Antibody Fv Design Against Ribonuclease P Protein Component 1

The target is ribonuclease P protein component 1 from Thermoprotei: MKRRGSNLRYHEILGLPVRVISSIDPGIEGVEGIVVNETMKTIEIRVGEREVVTFKSGTRYRFKIPETGEVVDIDGDMLLGRPEDRVRMVLKKR

The starting antibody Fv, numbered sequentially along each chain: VH: QVQLQQPGAELVKPGASVKLSCKASGYTFTYFQTNWVKQRPGQGLEWIGNILPDNGKTHYNEKFKNKATLTVDTSSSTAYMQLSSLTSDDSAVYYCANIAGPSVYWGQGTLVTVSA VL: DIVMTQAAPSVPVTPGESVSISCRSSKSITHSDGITILYWFLQRPGQSPQLLIYRGSDRYSGVPDRFSGSGSGTAFTLRISRVEAEDVGVYYCLQTIQYPFTFGAGTKLELK

Here is the predicted structure of the unmutated complex.
């Protein structure tokens, strides 16, 4: 399944351009960079030599999808869980 | 390496204005907020406000809303704070800082002395 | 405005002792997920503040493990075990969960 704005929550986000639109920590609003790490609850953004660790819950992100050129705003709550588990949820069978 | 460069001192007269600079290097200026913090001699830290360089959006501590004006010049990667109608109460060290989780950097501060 | 209170303006300590520095907020600065938006800074004489702890308990890179942050909701503690001479200075807490951002008044650590 090709990565698009409508299905981004089911894909690995590592390496995507990202901007923090809003957060429960207002001090990180406007931080822009590249996703370099992701955990169950966090997304790490690299900006040159600097790193910012963000919590998915309470943070709204803007991603750029290189395959389609789409810009997608997504709540970090939709990205909770490990990347491999989110991908597996698309393929889930009982 | 990230640096926030501030001039060491400014000597100004009461009633005048001064424009303090904070020149950023080692990072993309528009990707982090610039905060301004006041510290009078022997006193604690007070947050004055911040500015997002990308769009110029500001937030002020109400205490400083009529004293400080925050601006940026993105072409020179420089944040500015203008202090108006200076009095002896404005004599302090003024810091600029990025404060974004583990990504925290402080300038060395500018000592503003208001003297007749 | 969220008022940050550091009740002790100074704390005398003998080298090698452990100390705790308290900070209280006038309202919760902990998100429902348990994430606390609190910084601890040390300002040594004549220097800019330096980061010790972010998010209430996360130690900044290069900060010795004898510094630890704890607490949630409205009550927070910075613990310094085996205090050394280099730990002298003023410790500030800062919340950034809402505008305006506010510092505590500071707690000065002094060696006896």
């Amino acid at each position: 399944m090709k990565r698009r704005g409508s299905n981004l929550r089911y894909h690995e986000i590592l390496g995507l351009p990202v901007r923090v639109i809003s957060s429960i920590d207002p001090g990180i609003e406007g931080v822009e960079g590249i996703v370099v790490n992701e955990t169950m609850k966090t997304i790490e953004i690299r900006v040159g030599e600097r790193e910012v660790v963000t919590f998915k819950s309470g943070t709204r992100y803007r991603f750029k999808i290189p395959e389609t050129g789409e810009v997608v705003d997504i709540d970090g709550d939709m990205l909770l869980g490990r990347p491999e588990d989110r991908v597996r949820m698309v393929l889930k069978k009982r | 390496q990230v640096q926030l460069q501030q001039p060491g001192a400014e000597l100004v007269k009461p009633g005048a204005s001064v424009k303090l600079s904070c020149k950023a290097s080692g990072y993309t200026f528009t990707y982090f907020q610039t905060n301004w913090v006041k510290q009078r001699p022997g006193q604690g830290l007070e947050w004055i406000g911040n500015i997002l360089p990308d769009n110029g959006k500001t937030h002020y501590n109400e205490k400083f809303k009529n004293k400080a004006t925050l601006t940026v010049d993105t072409s020179s990667s420089t944040a500015y704070m203008q202090l108006s109608s200076l009095t002896s109460d404005d004599s302090a060290v003024y810091y600029c800082a990025n404060i974004a989780g583990p990504s925290v950097y402080w300038g060395q501060g500018t000592l503003v002395t208001v003297s007749a | 405005d969220i008022v940050m209170t550091q009740a002790a303006p100074s704390v005398p300590v003998t080298p090698g002792e452990s100390v705790s520095i308290s900070c209280r907020s006038s309202k919760s600065i902990t998100h429902s997920d348990g994430i606390t938006i609190l910084y601890w800074f040390l300002q040594r004489p004549g220097q800019s503040p330096q980061l010790l702890i972010y998010r209430g308990s996360d130690r900044y890179s290069g900060v010795p493990d004898r510094f630890s942050g704890s607490g949630s909701g409205t009550a927070f503690t910075l613990r310094i075990s085996r205090v050394e001479a280099e730990d002298v200075g003023v410790y500030y807490c800062l919340q950034t969960i809402q505008y305006p951002f506010t510092f505590g008044a500071g707690t000065k650590l002094e060696l006896k």

All structures and binding effects described here are computational predictions, not measurements.

1. Problem: What does heavy N98Y, in CDR-H3, do to the starting design? Solution: It is predicted to diminish binding. Heavy Asn98 hydrogen-bonds to target Arg50 and lies against it. With tyrosine there, the model cannot place the antibody reliably. A short polar side chain seems suited to meeting the arginine, and a long ring probably overshoots. The starting design remains the working design.

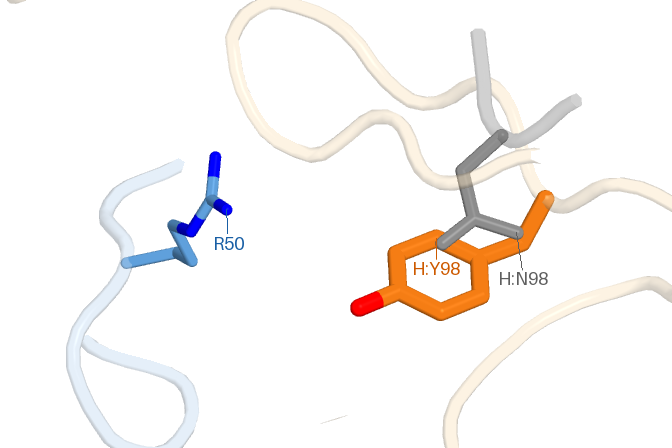
Heavy N98Y beside target Arg50, with the old side chain in gray, the new one in orange and the target's residues in blue. Dashes in these pictures mark polar contacts in a single prediction; some don't hold up in repeat predictions, and the text doesn't count them.

2. Problem: How does heavy F32E, in CDR-H1, fare? Solution: The variant is far less likely to bind, by the model. Heavy Phe32 rests on target Val31, Val47, Arg50 and Val52, a largely hydrophobic patch, and the glutamate variant has no dependable modelled position. Glutamate can pair with arginine, but here it would probably give up the ring's packing and bury a charge among valines. Phe32 stays.

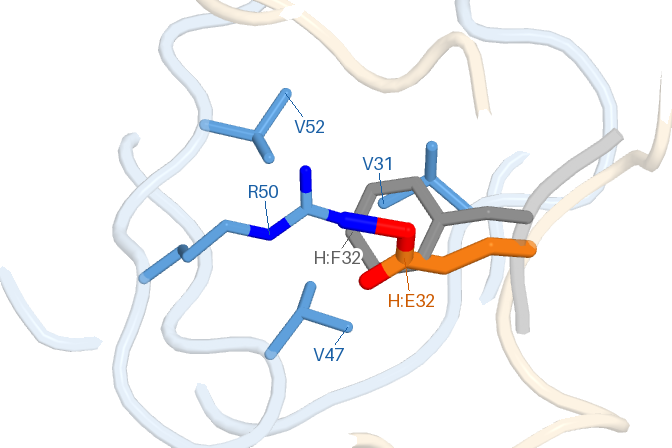
Heavy F32E with target Val31, Val47, Arg50 and Val52.

3. Problem: What follows from heavy L52Y in CDR-H2? Solution: This substitution is computed to be strongly unfavorable and is dropped. Heavy Leu52 only grazes target Glu29, and with tyrosine the arrangement of the complex becomes uncertain. Losing so faint a contact hardly explains the result; the larger, stiffer ring may crowd the target or neighboring antibody residues.

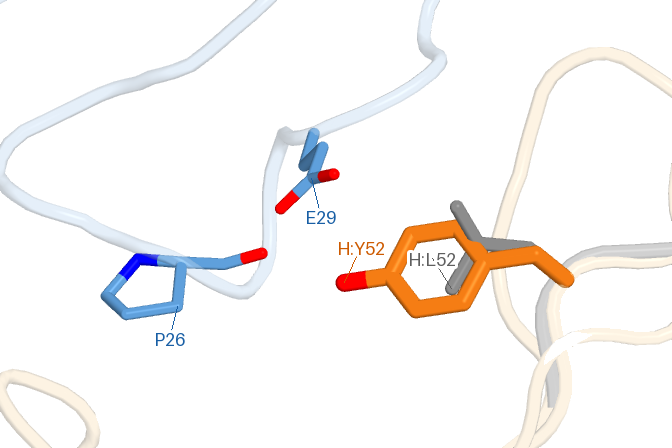
Heavy L52Y laid onto the earlier design's pose, with target Pro26 and Glu29.

4. Problem: What is the effect of heavy Q33K in CDR-H1? Solution: It scores below the working design and is set aside. Heavy Gln33 hydrogen-bonds to the backbone of target Pro26 and Glu29 and sits against Gly27, around a short helix. The lysine variant yields no trustworthy complex. An amide can both donate and accept hydrogen bonds, whereas lysine only donates, so it probably cannot reproduce this fit.

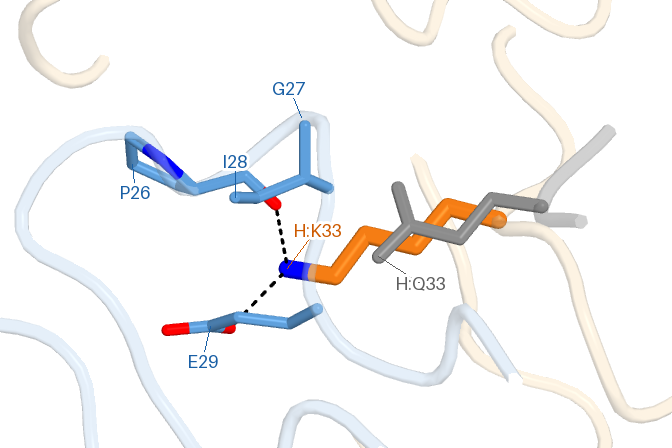
Heavy Q33K with target Pro26, Gly27, Ile28 and Glu29.

5. Problem: How does the model respond to heavy F32Q in CDR-H1? Solution: Glutamine is predicted to diminish binding, though less severely than glutamate. The packing of heavy Phe32 on the target's valines and Arg50 again gives way to an uncertain placement. Charge therefore seems only part of the trouble, since a neutral polar side chain also makes a poor stand-in for the ring. Phe32 is retained.

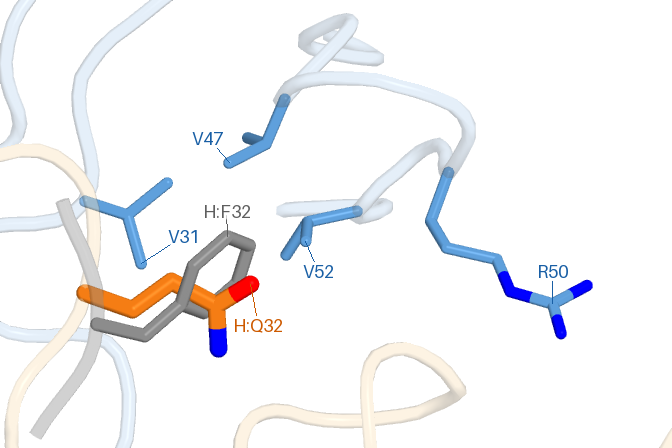
Heavy F32Q with target Val31, Val47, Arg50 and Val52.

6. Problem: What happens with heavy Q33F + light I37L, in CDR-H1 and CDR-L1? Solution: The pair scores far below the working design, and neither substitution is kept. Heavy Gln33 bonds to the target backbone at Pro26 and Glu29, while light Ile37 rests against target Asp25. The variant cannot be positioned with confidence. Phenylalanine has no side-chain group to make those bonds, and leucine moves the branch point, but their separate shares of the loss are unknown.

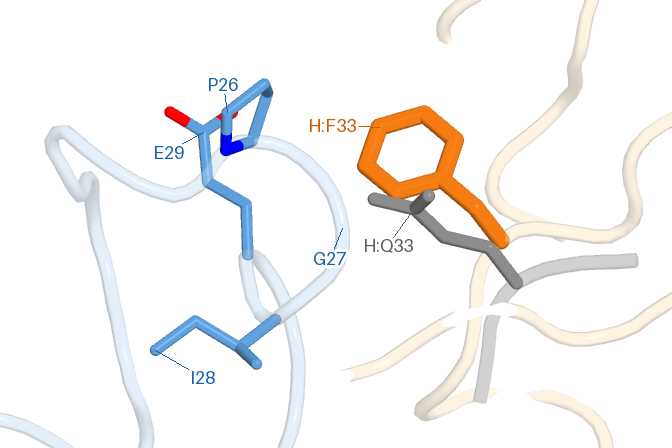
Heavy Q33F with target Pro26, Gly27, Ile28 and Glu29.

7. Problem: Does light D33E, in CDR-L1, make a difference? Solution: Predicted binding is essentially unchanged. Light Asp33 hydrogen-bonds to Ser57 in a target loop, whereas the longer glutamate simply leans against that serine. Either the bond contributes little or the new packing offsets its loss. The working design keeps Asp33.

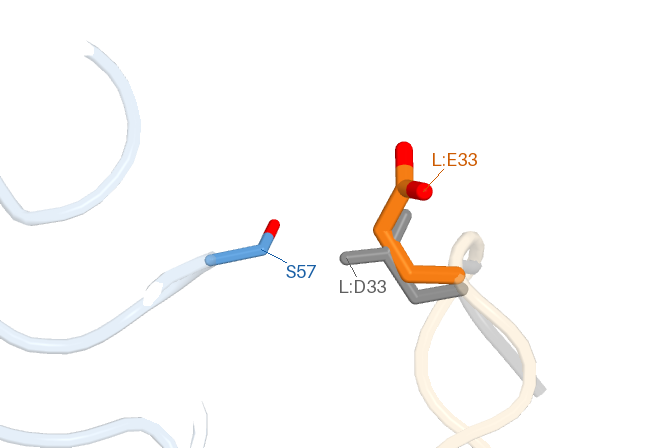
Light D33E beside target Ser57.

8. Problem: What does heavy F32Y do in CDR-H1? Solution: It is predicted to diminish binding sharply and is discarded. Tyrosine only adds a hydroxyl to the ring that covers target Val31, Val47, Arg50 and Val52, yet the model no longer settles on a reliable complex. Taken with glutamate and glutamine, this suggests a snug hydrophobic site with little tolerance for a polar tip.

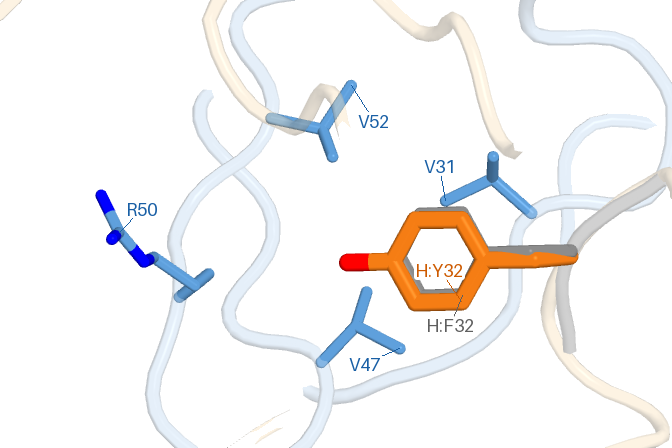
Heavy F32Y with target Val31, Val47, Arg50 and Val52.

9. Problem: How does heavy T30K, in CDR-H1, compare? Solution: The variant is more likely to bind, by the model, and becomes the working design. Heavy Thr30 brushes target Gly30, while the lysine makes no consistent contact with the target. Elsewhere, heavy Leu52 now packs against Gly30, and heavy Asp54 comes close to the like-charged target Glu32. The benefit may be indirect, through a small shift in the loops or added positive charge near an acidic surface, but the contacts do not settle it.

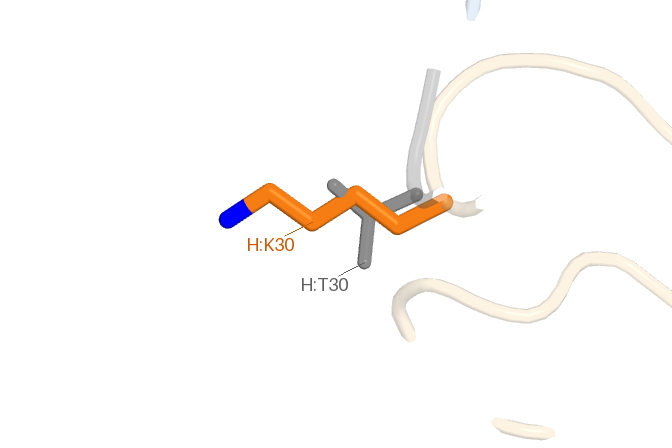
Heavy T30K, with no target residue close enough to be drawn.

10. Problem: With heavy Lys30 in place, what does heavy Y27F in CDR-H1 do? Solution: It is predicted to boost binding and is carried forward. Both rings lie against target Arg50, an arrangement that suits arginine's flat, positively charged end. The hydroxyl appears dispensable and may be costly to shield from water, although the unchanged contact does not itself explain the gain.

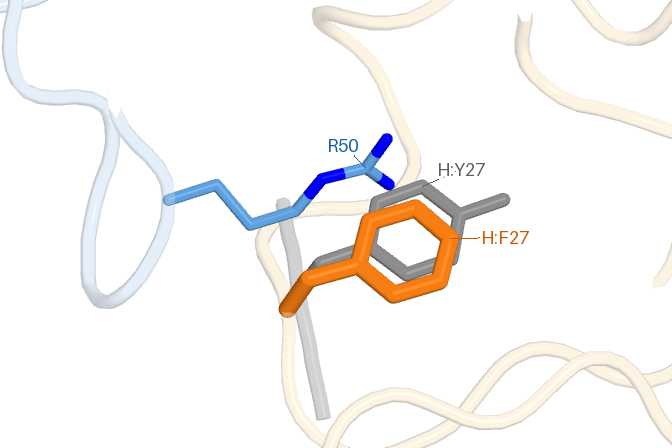
Heavy Y27F beside target Arg50.

11. Problem: What comes of heavy N55Y in CDR-H2? Solution: The substitution is computed to be unfavorable. Heavy Asn55 scarcely reaches target Arg19, whereas tyrosine hydrogen-bonds to it and packs against it. The backbones of heavy Gln1 and Val2 also gain hydrogen bonds to target Glu49, with Val2 packing there too. These additions do not account for the decline, and show that a busier interface need not score higher. Asn55 stays.

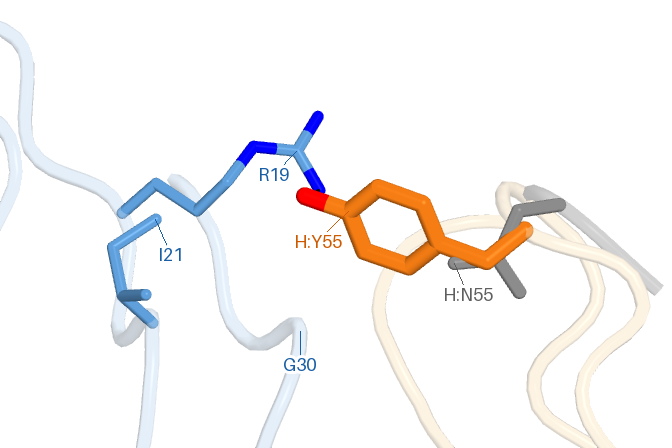
Heavy N55Y with target Arg19, Ile21 and Gly30.

12. Problem: How does heavy P102I, in CDR-H3, affect the working design? Solution: It scores about level and is not adopted. Heavy Pro102 rests on target Val53, while isoleucine makes only glancing contact with Glu51 and Val53. Proline's rigid ring thus seems unnecessary, but a larger hydrophobic side chain finds no evident advantage along this target strand.

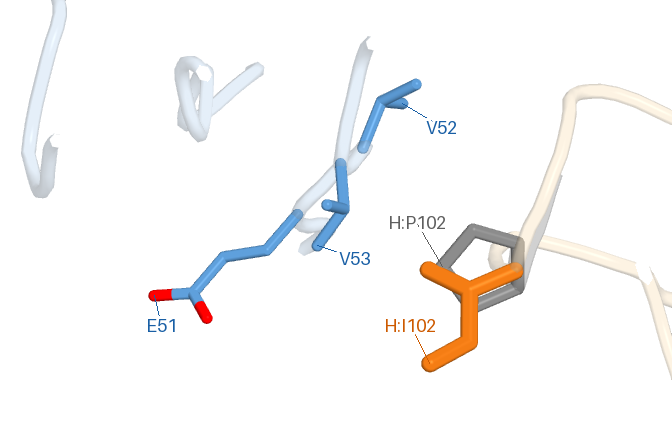
Heavy P102I with target Glu51, Val52 and Val53.

13. Problem: What is the result of heavy S103D + light I37A, in CDR-H3 and CDR-L1? Solution: Together they are predicted to diminish binding greatly, so both are dropped. Heavy Ser103 hydrogen-bonds to target Arg50 through backbone and side chain, and light Ile37 lies against target Ile24 and Asp25. No reliable complex emerges for the variant. Aspartate may disturb a precise bonding geometry despite its complementary charge, and alanine may leave a gap; this trial cannot separate the two.

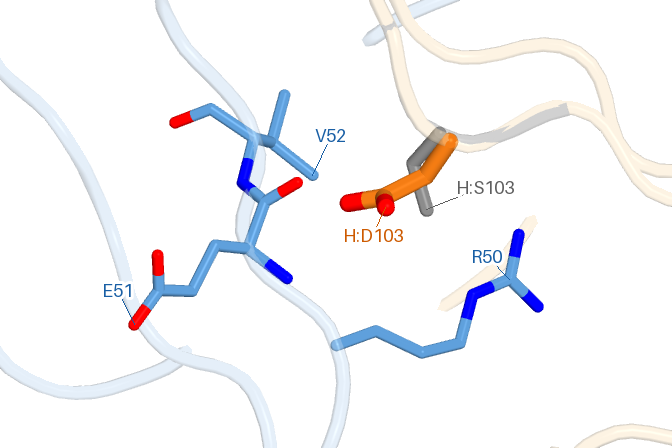
Heavy S103D laid onto the earlier design's pose, with target Arg50, Glu51 and Val52.

14. Problem: How does light Y39N, in CDR-L1, fare? Solution: By the model, the variant is much less likely to bind. Light Tyr39 hydrogen-bonds to target Asp25, and with asparagine the antibody's placement is unresolved. Asparagine can also donate a hydrogen bond, but it is probably too short to reach, and it lacks a ring to support the surrounding loops. Tyr39 is retained.

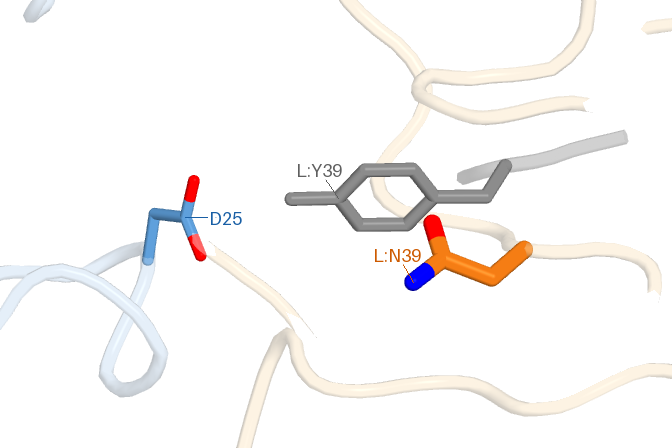
Light Y39N beside target Asp25.

15. Problem: What does heavy Y31I do in CDR-H1? Solution: It scores well below the working design and is discarded. Heavy Tyr31 lies against target Glu32 and Val47; isoleucine keeps those partners and adds Val31. However, heavy Leu52 loses its packing on target Gly30, and heavy Asp54 is no longer close to target Glu32. A branched side chain may seat the loops differently from a flat ring, though these changes only partly explain so large a drop.

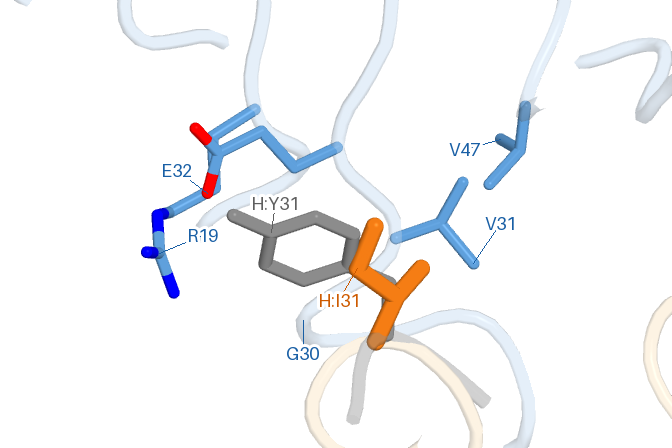
Heavy Y31I with target Val31, Glu32 and Val47.

16. Problem: What is the effect of heavy V104T in CDR-H3? Solution: The model computes it to be highly unfavorable, so Val104 stays. Valine and threonine both make only marginal contact with target Arg50, which leaves the result unexplained at the interface. They are similar in shape, so replacing a methyl with a hydroxyl may unsettle the antibody's own packing beneath the loop.

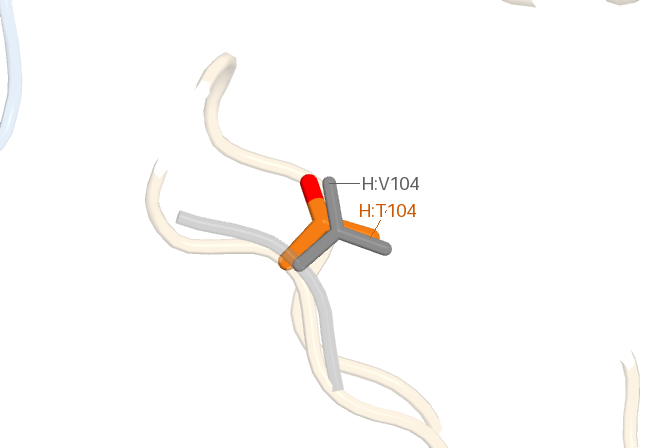
Heavy V104T, with no target residue close enough to be drawn.

17. Problem: What happens with heavy Y31F + heavy P102N, in CDR-H1 and CDR-H3? Solution: The pair is predicted to boost binding substantially, and both substitutions join the working design. Heavy Phe31 preserves tyrosine's packing on target Glu32 and Val47. Where heavy Pro102 only rests on target Val53, asparagine hydrogen-bonds to the backbone of Glu51 and Val53 and packs against Val52 and Val53. An amide suits the exposed backbone groups of a strand, offering bonds that the proline and isoleucine side chains cannot. That is a plausible source of the gain, but neither substitution is tested alone, so the credit belongs to the pair.

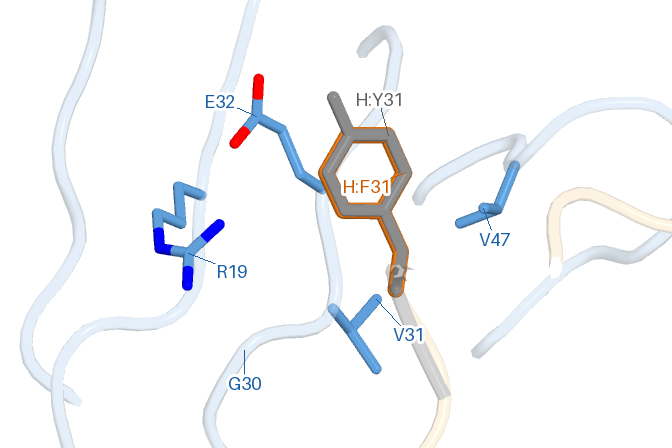
Heavy Y31F with target Val31, Glu32 and Val47.

The best design overall carries heavy Y27F + T30K + Y31F + P102N and an unchanged light chain. It scores far above the starting design, and its interface is modelled with confidence.

Its sequence is: VH: QVQLQQPGAELVKPGASVKLSCKASGFTFKFFQTNWVKQRPGQGLEWIGNILPDNGKTHYNEKFKNKATLTVDTSSSTAYMQLSSLTSDDSAVYYCANIAGNSVYWGQGTLVTVSA VL: DIVMTQAAPSVPVTPGESVSISCRSSKSITHSDGITILYWFLQRPGQSPQLLIYRGSDRYSGVPDRFSGSGSGTAFTLRISRVEAEDVGVYYCLQTIQYPFTFGAGTKLELK

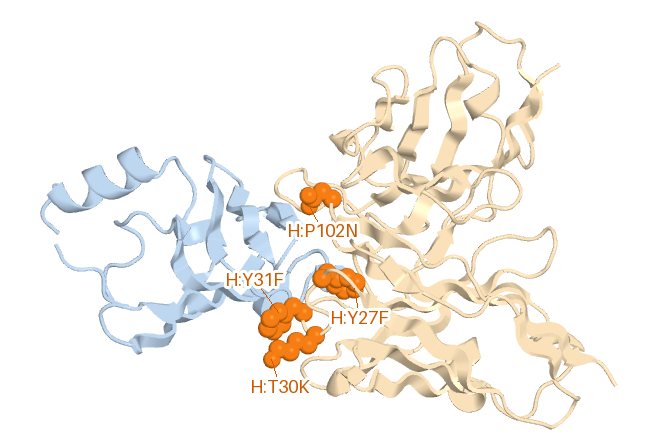
The whole final complex, with the target in pale blue, the antibody in pale orange and the side chains that differ from the start as orange spheres.

What does this target want from a binder? The predictions favor enclosing target Arg50 with packing groups and small, neutral hydrogen-bonding partners: heavy Val2, Phe27 and Tyr105 alongside Asn98 and Ser103. On the neighboring patch of target Val31, Val47 and Val52, they favor phenylalanine at heavy 32, with another flat ring at heavy 31 against target Glu32 and Val47. Exposed target backbone appears to suit amides, with heavy Gln33 at Pro26 and Glu29, and heavy Asn102, introduced together with Phe31, at Glu51 and Val53. Lysine is favored over threonine at heavy 30, apparently indirectly.

On the light chain, the predictions favor the reach of Tyr39 to target Asp25, while position 33 accepts either acidic residue. Light Ile37 against target Ile24 and Asp25 is a prudent choice, though it is changed only in pairs. Untested contacts complete the modelled interface, including heavy Asp54's salt bridge to target Arg19 and the packing of light Tyr99 and Phe101 on target Pro26.

The predictions argue against polar groups at heavy 32 and 104, tyrosine at heavy 52, 55 and 98, lysine at heavy 33, isoleucine at heavy 31 and asparagine at light 39. Throughout, they favor a close match of shape and hydrogen-bond geometry over simply adding bulk or contacts.